Target, RNA 2',3'-cyclic phosphodiesterase from a Deltaproteobacteria bacterium (possibly one domain of it): MIRTFIAIKIPESYRQPIGELLNEFKATGAAVRWVKPESIHITLKFLGNIKEELVDEIAMKISESVGNRNSFELQAKGCGAFPSIKSPRVVWLGIHGQVDFLGELQADLEKRLVPLGFAPENRPFKAHLTLGRLKGNRGKAKLISMLREKRDFMLDPFQVKEVVLYRSDLKPTGAEYTALKVLPLGPE
Starting binder, a 64-residue helical minibinder: MTDEERLFKLFDEYLEVAKKNPGDEEAYEDIDMALKEQFRKVAANDPEAVKRYLEYKDKYKENQ

Here is the predicted structure of the unmutated complex.
Amino acid sequence: MIRTFIAIKIPESYRQPIGELLNEFKATGAAVRWVKPESIHITLKFLGNIKEELVDEIAMKISESVGNRNSFELQAKGCGAFPSIKSPRVVWLGIHGQVDFLGELQADLEKRLVPLGFAPENRPFKAHLTLGRLKGNRGKAKLISMLREKRDFMLDPFQVKEVVLYRSDLKPTGAEYTALKVLPLGPE
Amino acid sequence: MTDEERLFKLFDEYLEVAKKNPGDEEAYEDIDMALKEQFRKVAANDPEAVKRYLEYKDKYKENQ
Repeated sequence: MIRTFIAIKIPESYRQPIGELLNEFKATGAAVRWVKPESIHITLKFLGNIKEELVDEIAMKISESVGNRNSFELQAKGCGAFPSIKSPRVVWLGIHGQVDFLGELQADLEKRLVPLGFAPENRPFKAHLTLGRLKGNRGKAKLISMLREKRDFMLDPFQVKEVVLYRSDLKPTGAEYTALKVLPLGPE
Repeated sequence: MTDEERLFKLFDEYLEVAKKNPGDEEAYEDIDMALKEQFRKVAANDPEAVKRYLEYKDKYKENQ
């Protein structure tokens, strides 16, 4: 049994500016478990624990969904929080751009995975980059102020050229991700 | 109770918990896990029940 999820990688060019953004958030002193820049991604679907023998079949379903779809453009834009900036539990960076196309891809992936026993999520898909999860109330007021300040934060657009099936392993230093399959989209 | 009936019951329970706890992911994490496990069980044995379940979910969306 291996723990898996389907995701879109952020571009390498995002790592430094996201690292700088995280340093600004860390300076608030908020009790947050921040995600490492190299671990940040757009999650399309959590699959949970699967038998390793399903990997190839899952990859085939992903390939069927993405193989005839063109590459498309996204942009990281706007910091926020779930459930709200006033009551933050998860700090995120928003995703803009061709988000209708992304939503259609995500919905198609969900439909194709139903026969393999993967239930569709009950909440609407909202593309985002998780930056961290609150662990307590220390520094929360400063965190809320920083979230409001960073509502207009934005990075350059990037092309989505592939979807990745990841394995996740919990380590003492945090989650470690290994790409099991990389499934390319079609040409631009 | 059939596996399909249990699936529908778990979904109704999920909706109740989610309604009472909007935005509180921890409040319905256990029921969400149970729902996903039951879905996988039904999907393995009864593809038509999966179709009926998904139609039931779509009807809920139409009603808000």

Everything below, structures and outcomes alike, comes from computation; nothing here has been measured in a lab.

The site on the target is mostly one loop, Gly117 to Pro124, with Val114 and Glu110 on a nearby helix and Leu47, Asn49 and Arg89 on strands. It mixes three kinds of surface. Val114, Phe118, Ala119 and Pro120 form a greasy patch, Glu121 is acidic, and Arg89 and Arg123 are basic.

The starting binder meets each of these. Its Phe39 packs against the greasy patch, and Leu54 rests on the target's Val114 and Pro120. Its Lys36 pairs with the target's Glu121, while Asp24 and Glu25 pair with Arg89 and Arg123. Binder residues Tyr14, Tyr28, Arg40 and Lys57 add packing or hydrogen bonds around the same loop. One oddity is the binder's Asp32, which sits close to the target's Glu121, acid near acid.

The first mutant carries a single mutation, K57R, on the binder's third helix. It is predicted to be helpful, so it becomes the current lead. Lys57 hydrogen-bonds to the target's Asn122 and to the backbone of Pro120. Arg57 keeps the Asn122 bond, moves its backbone bond to Glu121 and also packs on Pro120. The positive charge is unchanged, so the likely gain is the larger, flatter end of arginine, which can pack and hydrogen-bond at once.

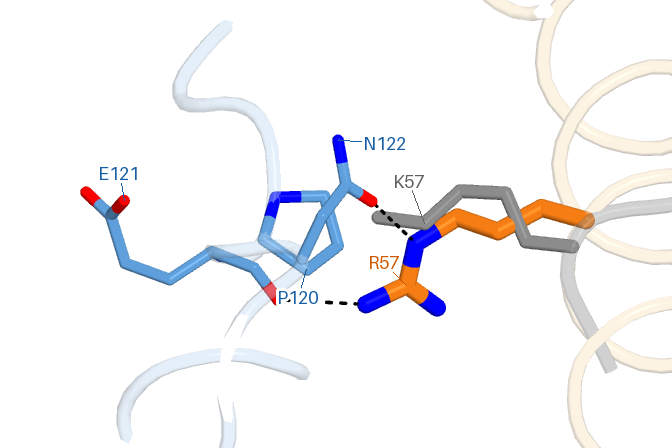
Close-up of K57R, with the old side chain in gray, the new one in orange and the target's Pro120, Glu121 and Asn122 in blue. Dashes in these pictures mark polar contacts in a single prediction; the discussion ignores those that don't recur across predictions.

Next come two mutations together: G23L in the loop before helix 2, and Y53S on helix 3. The predicted effect is strongly negative, and the current lead stays. In the lead, Gly23 only grazes the target's Pro83 and Arg123, and Tyr53 has a light touch on Asn122. In the mutant, neither new side chain is placed reliably by the model. Leucine is much bulkier than glycine and serine much smaller than tyrosine, so either could plausibly do the damage; the pair can't be separated.

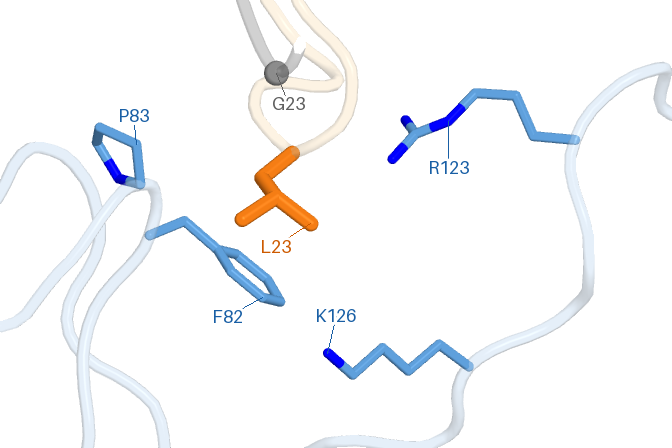
Close-up of G23L, with the target's Phe82, Pro83, Arg123 and Lys126 drawn.

The third mutant combines G23E with R57Y. It is a poorer predicted binder than the current lead, and is dropped. Glu23 finds no lasting partner on the target. Tyr57 still packs on Pro120 and still bonds to the backbone of Glu121, but the hydrogen bond to Asn122 is gone. The binder's Glu26 also stops packing on Arg89, although Arg40 picks up a bond to the backbone of Gly117. One reasonable inference is that tyrosine, being uncharged, can't replace all that arginine does here, though G23E may share the blame.

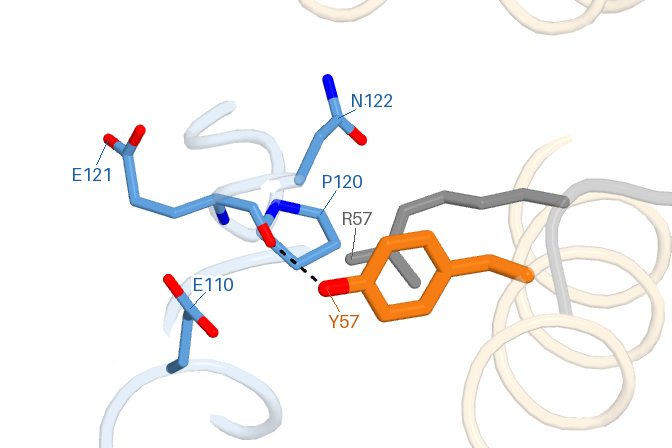
Close-up of R57Y, with the target's Glu110, Pro120, Glu121 and Asn122 drawn.

Now a single mutation at that odd acid: D32T, on helix 2. It is computed to be highly unfavorable, and the lead is unchanged. On paper the swap removes a repulsion, since threonine has no charge to set against the target's Glu121. Thr32 makes no steady contact of its own, however, and three packing contacts elsewhere disappear: Glu26 on Arg89, Tyr28 on Arg123 and Phe39 on Pro120. The contacts at position 32 itself don't explain so large a drop.

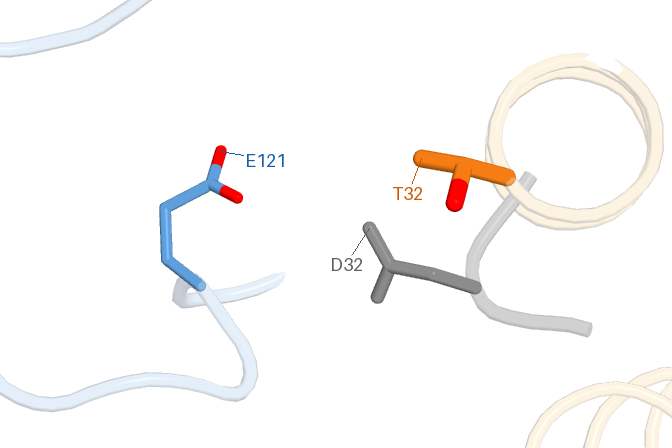
Close-up of D32T, with the target's Glu121 drawn.

The next mutant pairs Y28E on helix 2 with L54F on helix 3. Together they are predicted to be very harmful, so neither is kept. Glu28 swaps tyrosine's packing and hydrogen bond for a salt bridge with the target's Arg123, and Phe54 still packs on Val114 and Pro120. New salt bridges even appear elsewhere, from the binder's Glu26 to Lys135 and Glu29 to Arg3. But the whole binder shifts on the target, Glu26 lets go of Arg89, and Phe39 loses Pro120. Perhaps the larger ring at position 54 crowds the greasy patch, but Y28E could equally be responsible.

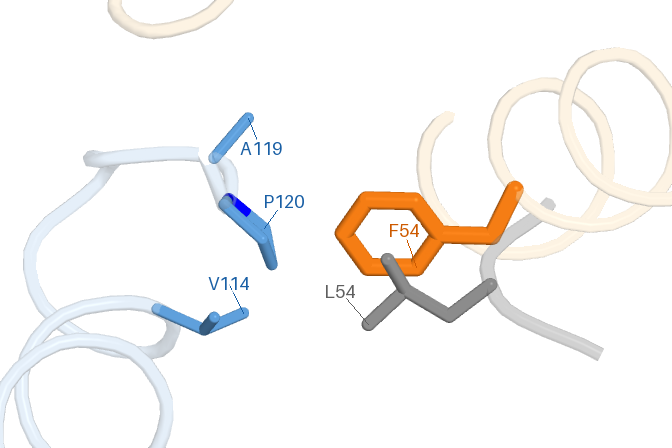
Close-up of L54F, with the target's Val114, Ala119 and Pro120 drawn.

Four mutations arrive at once in the following mutant: Y14R, Y53F, L54Y and R57Q. The predicted effect is negative, and by a wide margin; the current lead stands. In the lead, Tyr14 packs on the target's Asn122, Leu54 on Val114 and Pro120, and Arg57 both packs and hydrogen-bonds. None of the four replacements has a trustworthy position in the model, so there are no new contacts to read. L54Y puts a polar group near a greasy patch and R57Q removes a charge, and either might contribute, but nothing here isolates a culprit.

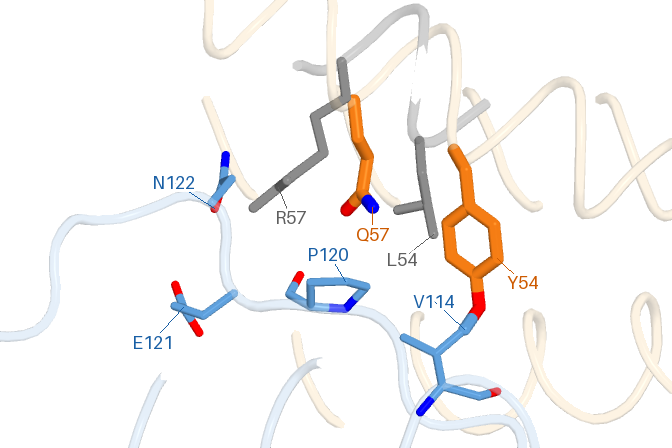
Close-up of R57Q and L54Y, with the target's Val114, Pro120, Glu121 and Asn122 drawn.

The next mutant has F11L on helix 1 and R57P on helix 3. It is a far poorer predicted binder, and the lead is retained. Leu11 packs on the target's Asn122 just as Phe11 does. Pro57 is left merely brushing Asn122, with arginine's other contacts gone. The binder also moves: Tyr14 gains bonds to Glu121 and Arg123, while the salt bridges from Glu25 to Arg123 and from Lys36 to Glu121 break. Proline commonly disrupts a helix, so R57P is the more suspicious of the two, though that remains an inference.

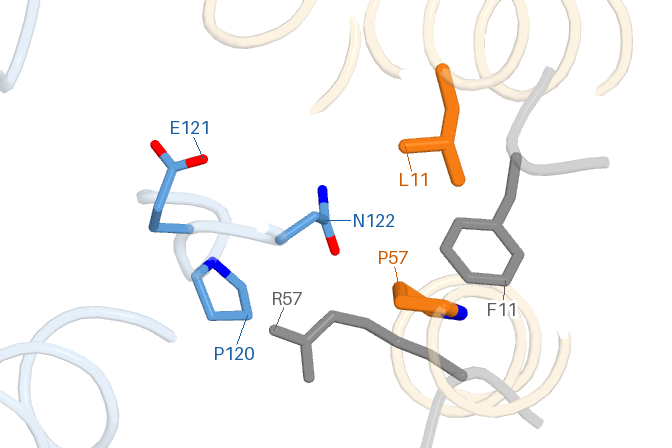
Close-up of R57P and F11L, with the target's Pro120, Glu121 and Asn122 drawn.

K36E, on helix 2, is tested alone. It is predicted to be severely deleterious, and the lead doesn't change. Lys36 forms a salt bridge with the target's Glu121. Glutamate reverses the charge, so an attraction probably becomes a repulsion, and the model no longer places the side chain with any confidence.

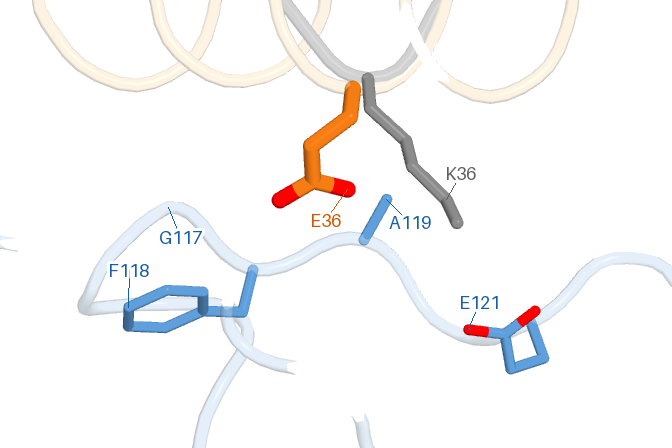
Close-up of K36E, with the target's Gly117, Phe118, Ala119 and Glu121 drawn.

Another set of four follows: D32E, L35V and K36R on helix 2, and K61M on helix 3. The combination is computed to be unfavorable, so the lead holds. The local contacts look fine, even improved. Glu32 remains near the target's Glu121 but gains a salt bridge with Arg123, Arg36 keeps the pairing with Glu121, Val35 still just grazes Asn122, and Met61 now packs on Asn122. The one listed loss is Arg40's packing on Gly117. These contacts don't account for the result, a useful reminder that more contacts need not mean a better predicted binder.

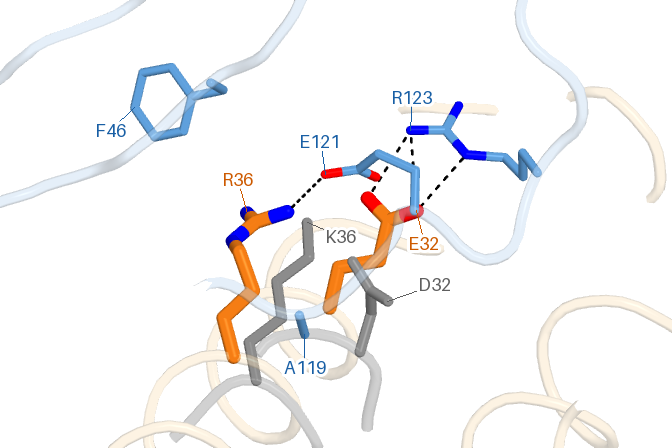
Close-up of D32E and K36R, with the target's Phe46, Ala119, Glu121 and Arg123 drawn.

F39Y on helix 2 comes with another R57Y. This mutant is predicted to be much worse than the current lead, which stays. Phe39 is the binder's main greasy anchor, packing on the target's Val114, Gly117, Phe118, Ala119 and Pro120. Tyrosine adds a polar hydroxyl that may sit badly in such a patch. Neither Tyr39 nor Tyr57 is reliably placed, and the two effects can't be split.

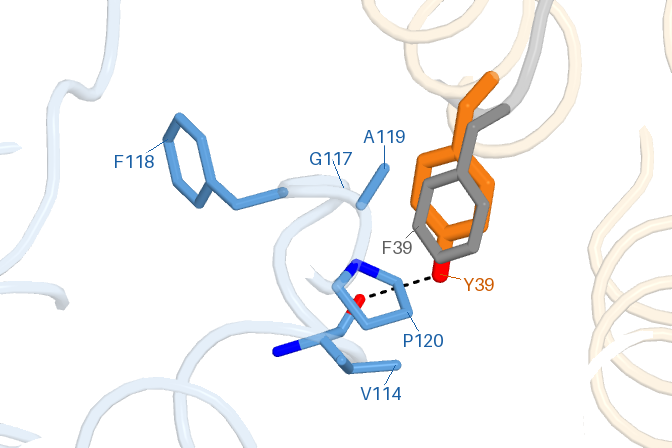
Close-up of F39Y, with the target's Val114, Gly117, Phe118, Ala119 and Pro120 drawn.

Next, Y28R on helix 2 is joined by K61L on helix 3. This pair is predicted to be beneficial, and the mutant becomes the current lead. Tyr28's packing and hydrogen bond to the target's Arg123 shrink to a faint touch from Arg28, which is no surprise between two positive charges. At the other position, Lys61 only skims Glu121 and Asn122, whereas Leu61 packs on Asn122. The greasy side chain is the likelier source of the gain, but the two mutations are never tested apart.

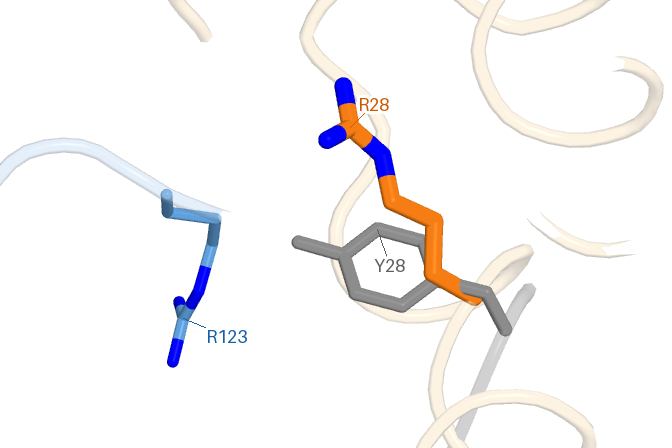
Close-up of Y28R, with the target's Arg123 drawn.

V17I, a single mutation on helix 1, is predicted to be neutral, and the lead remains as it was. Neither valine nor isoleucine has a steady contact with the target. The change adds just one carbon to a greasy side chain, so a negligible effect is easy to accept.

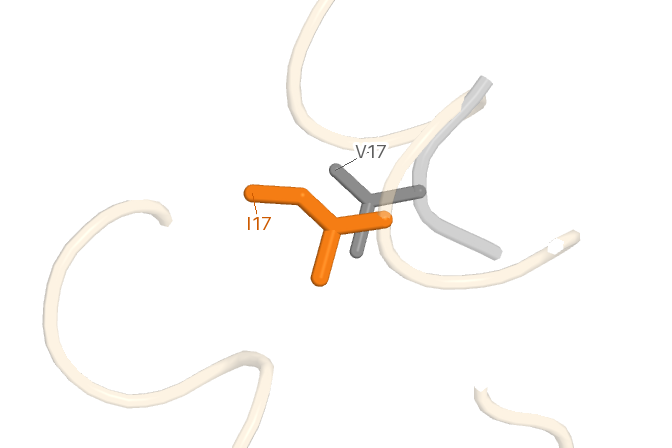
Close-up of V17I, where no target residue is close enough to be drawn.

Four mutations come next: L15V on helix 1, I31V on helix 2, and E55A and Y56K on helix 3. Together they are predicted to be helpful, and all four are carried into a new current lead. None of these positions touches the target steadily, before or after. Yet contacts appear nearby: the binder's Phe11 packs on Asn122, Tyr14 bonds to that residue's backbone, and Tyr53 hydrogen-bonds to it too. The mutations may act indirectly, by adjusting how the helices sit, but the contacts don't show which one matters.

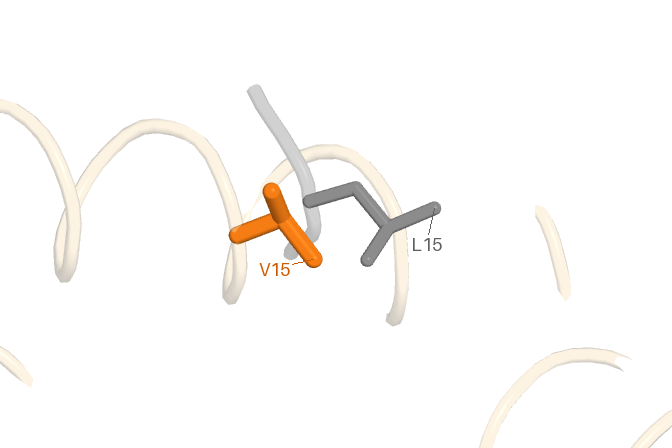
Close-up of L15V, where no target residue is close enough to be drawn.

F11M, on helix 1, is tested alone and is computed to be neither favorable nor unfavorable, so the lead keeps its phenylalanine. Met11 packs on the target's Asn122 as Phe11 does. Arg57's hydrogen bond to Asn122 drops out, without a noticeable cost. Both side chains are large and greasy, which probably explains the tolerance.

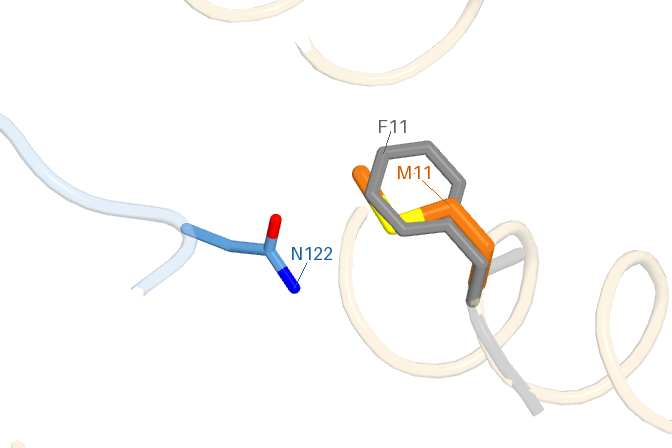
Close-up of F11M, with the target's Asn122 drawn.

The last mutant joins E26D on helix 2 to R57Y on helix 3. It is predicted to be strongly harmful, and the current lead survives. Asp26 keeps the salt bridge with the target's Arg89. In the lead, Arg57 pairs with Glu110, packs on Pro120, and hydrogen-bonds to Asn122 and the backbone of Glu121. Tyr57 packs on Pro120, Glu121 and Asn122 and keeps the backbone bond, but being uncharged it can't pair with Glu110. Contacts from Phe11, Tyr14 and Phe39 are lost as well. The missing charge is a plausible reason, with E26D as a possible partner in the loss.

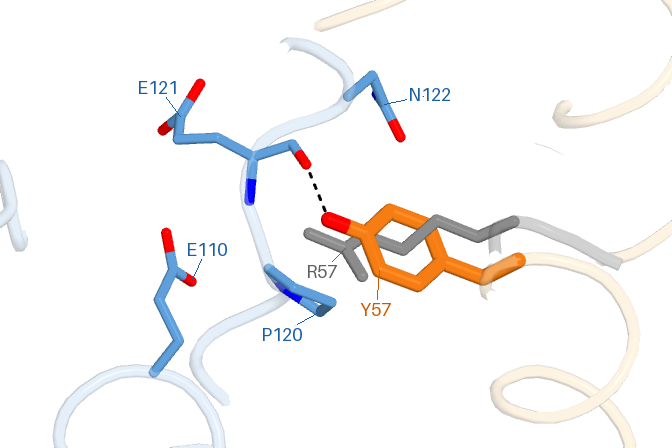
Close-up of R57Y, with the target's Glu110, Pro120, Glu121 and Asn122 drawn.

That leaves the best design overall, predicted to be a far better binder than the start. It carries K57R, Y28R, K61L, L15V, I31V, E55A and Y56K: MTDEERLFKLFDEYVEVAKKNPGDEEAREDVDMALKEQFRKVAANDPEAVKRYLAKRDKYLENQ

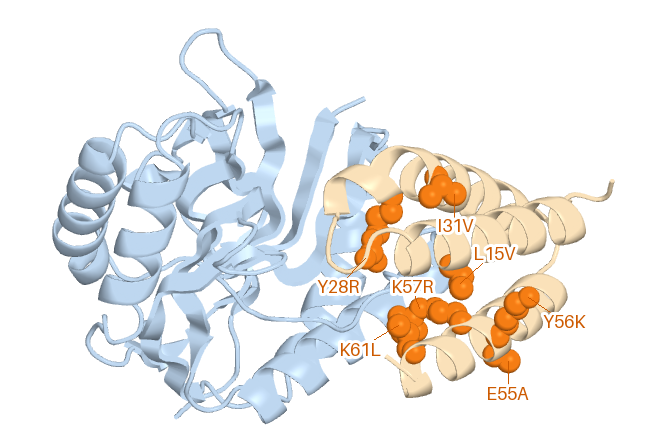
The whole final complex, with the target in pale blue, the binder in pale orange and the side chains that differ from the start as orange spheres.

So what does this target want from a binder, as far as the predictions go? They favor a greasy anchor on the patch formed by Val114, Phe118, Ala119 and Pro120. Phe39 and Leu54 fill that role, and every mutant that alters either one is much worse, though always with other mutations alongside. Beside the patch, they favor a long, positive side chain at position 57. Arginine beats lysine in a clean comparison, while tyrosine, glutamine and proline appear only in losing combinations.

Charges should complement the target. A positive residue at 36 suits Glu121, and reversing it is clearly predicted to hurt. Acids at 24, 25 and 26 suit Arg89 and Arg123. Asp32 is best left alone despite its awkward neighbor, since threonine is much worse by itself and glutamate sits in a losing set.

Around Asn122, greasy or aromatic side chains look welcome: phenylalanine or methionine at 11, tyrosine at 14 and 53, and perhaps leucine at 61. Be wary of replacing Gly23, as both attempts sit in losing pairs. Finally, positions that never touch the target still deserve attention, because one set of such mutations is predicted to help.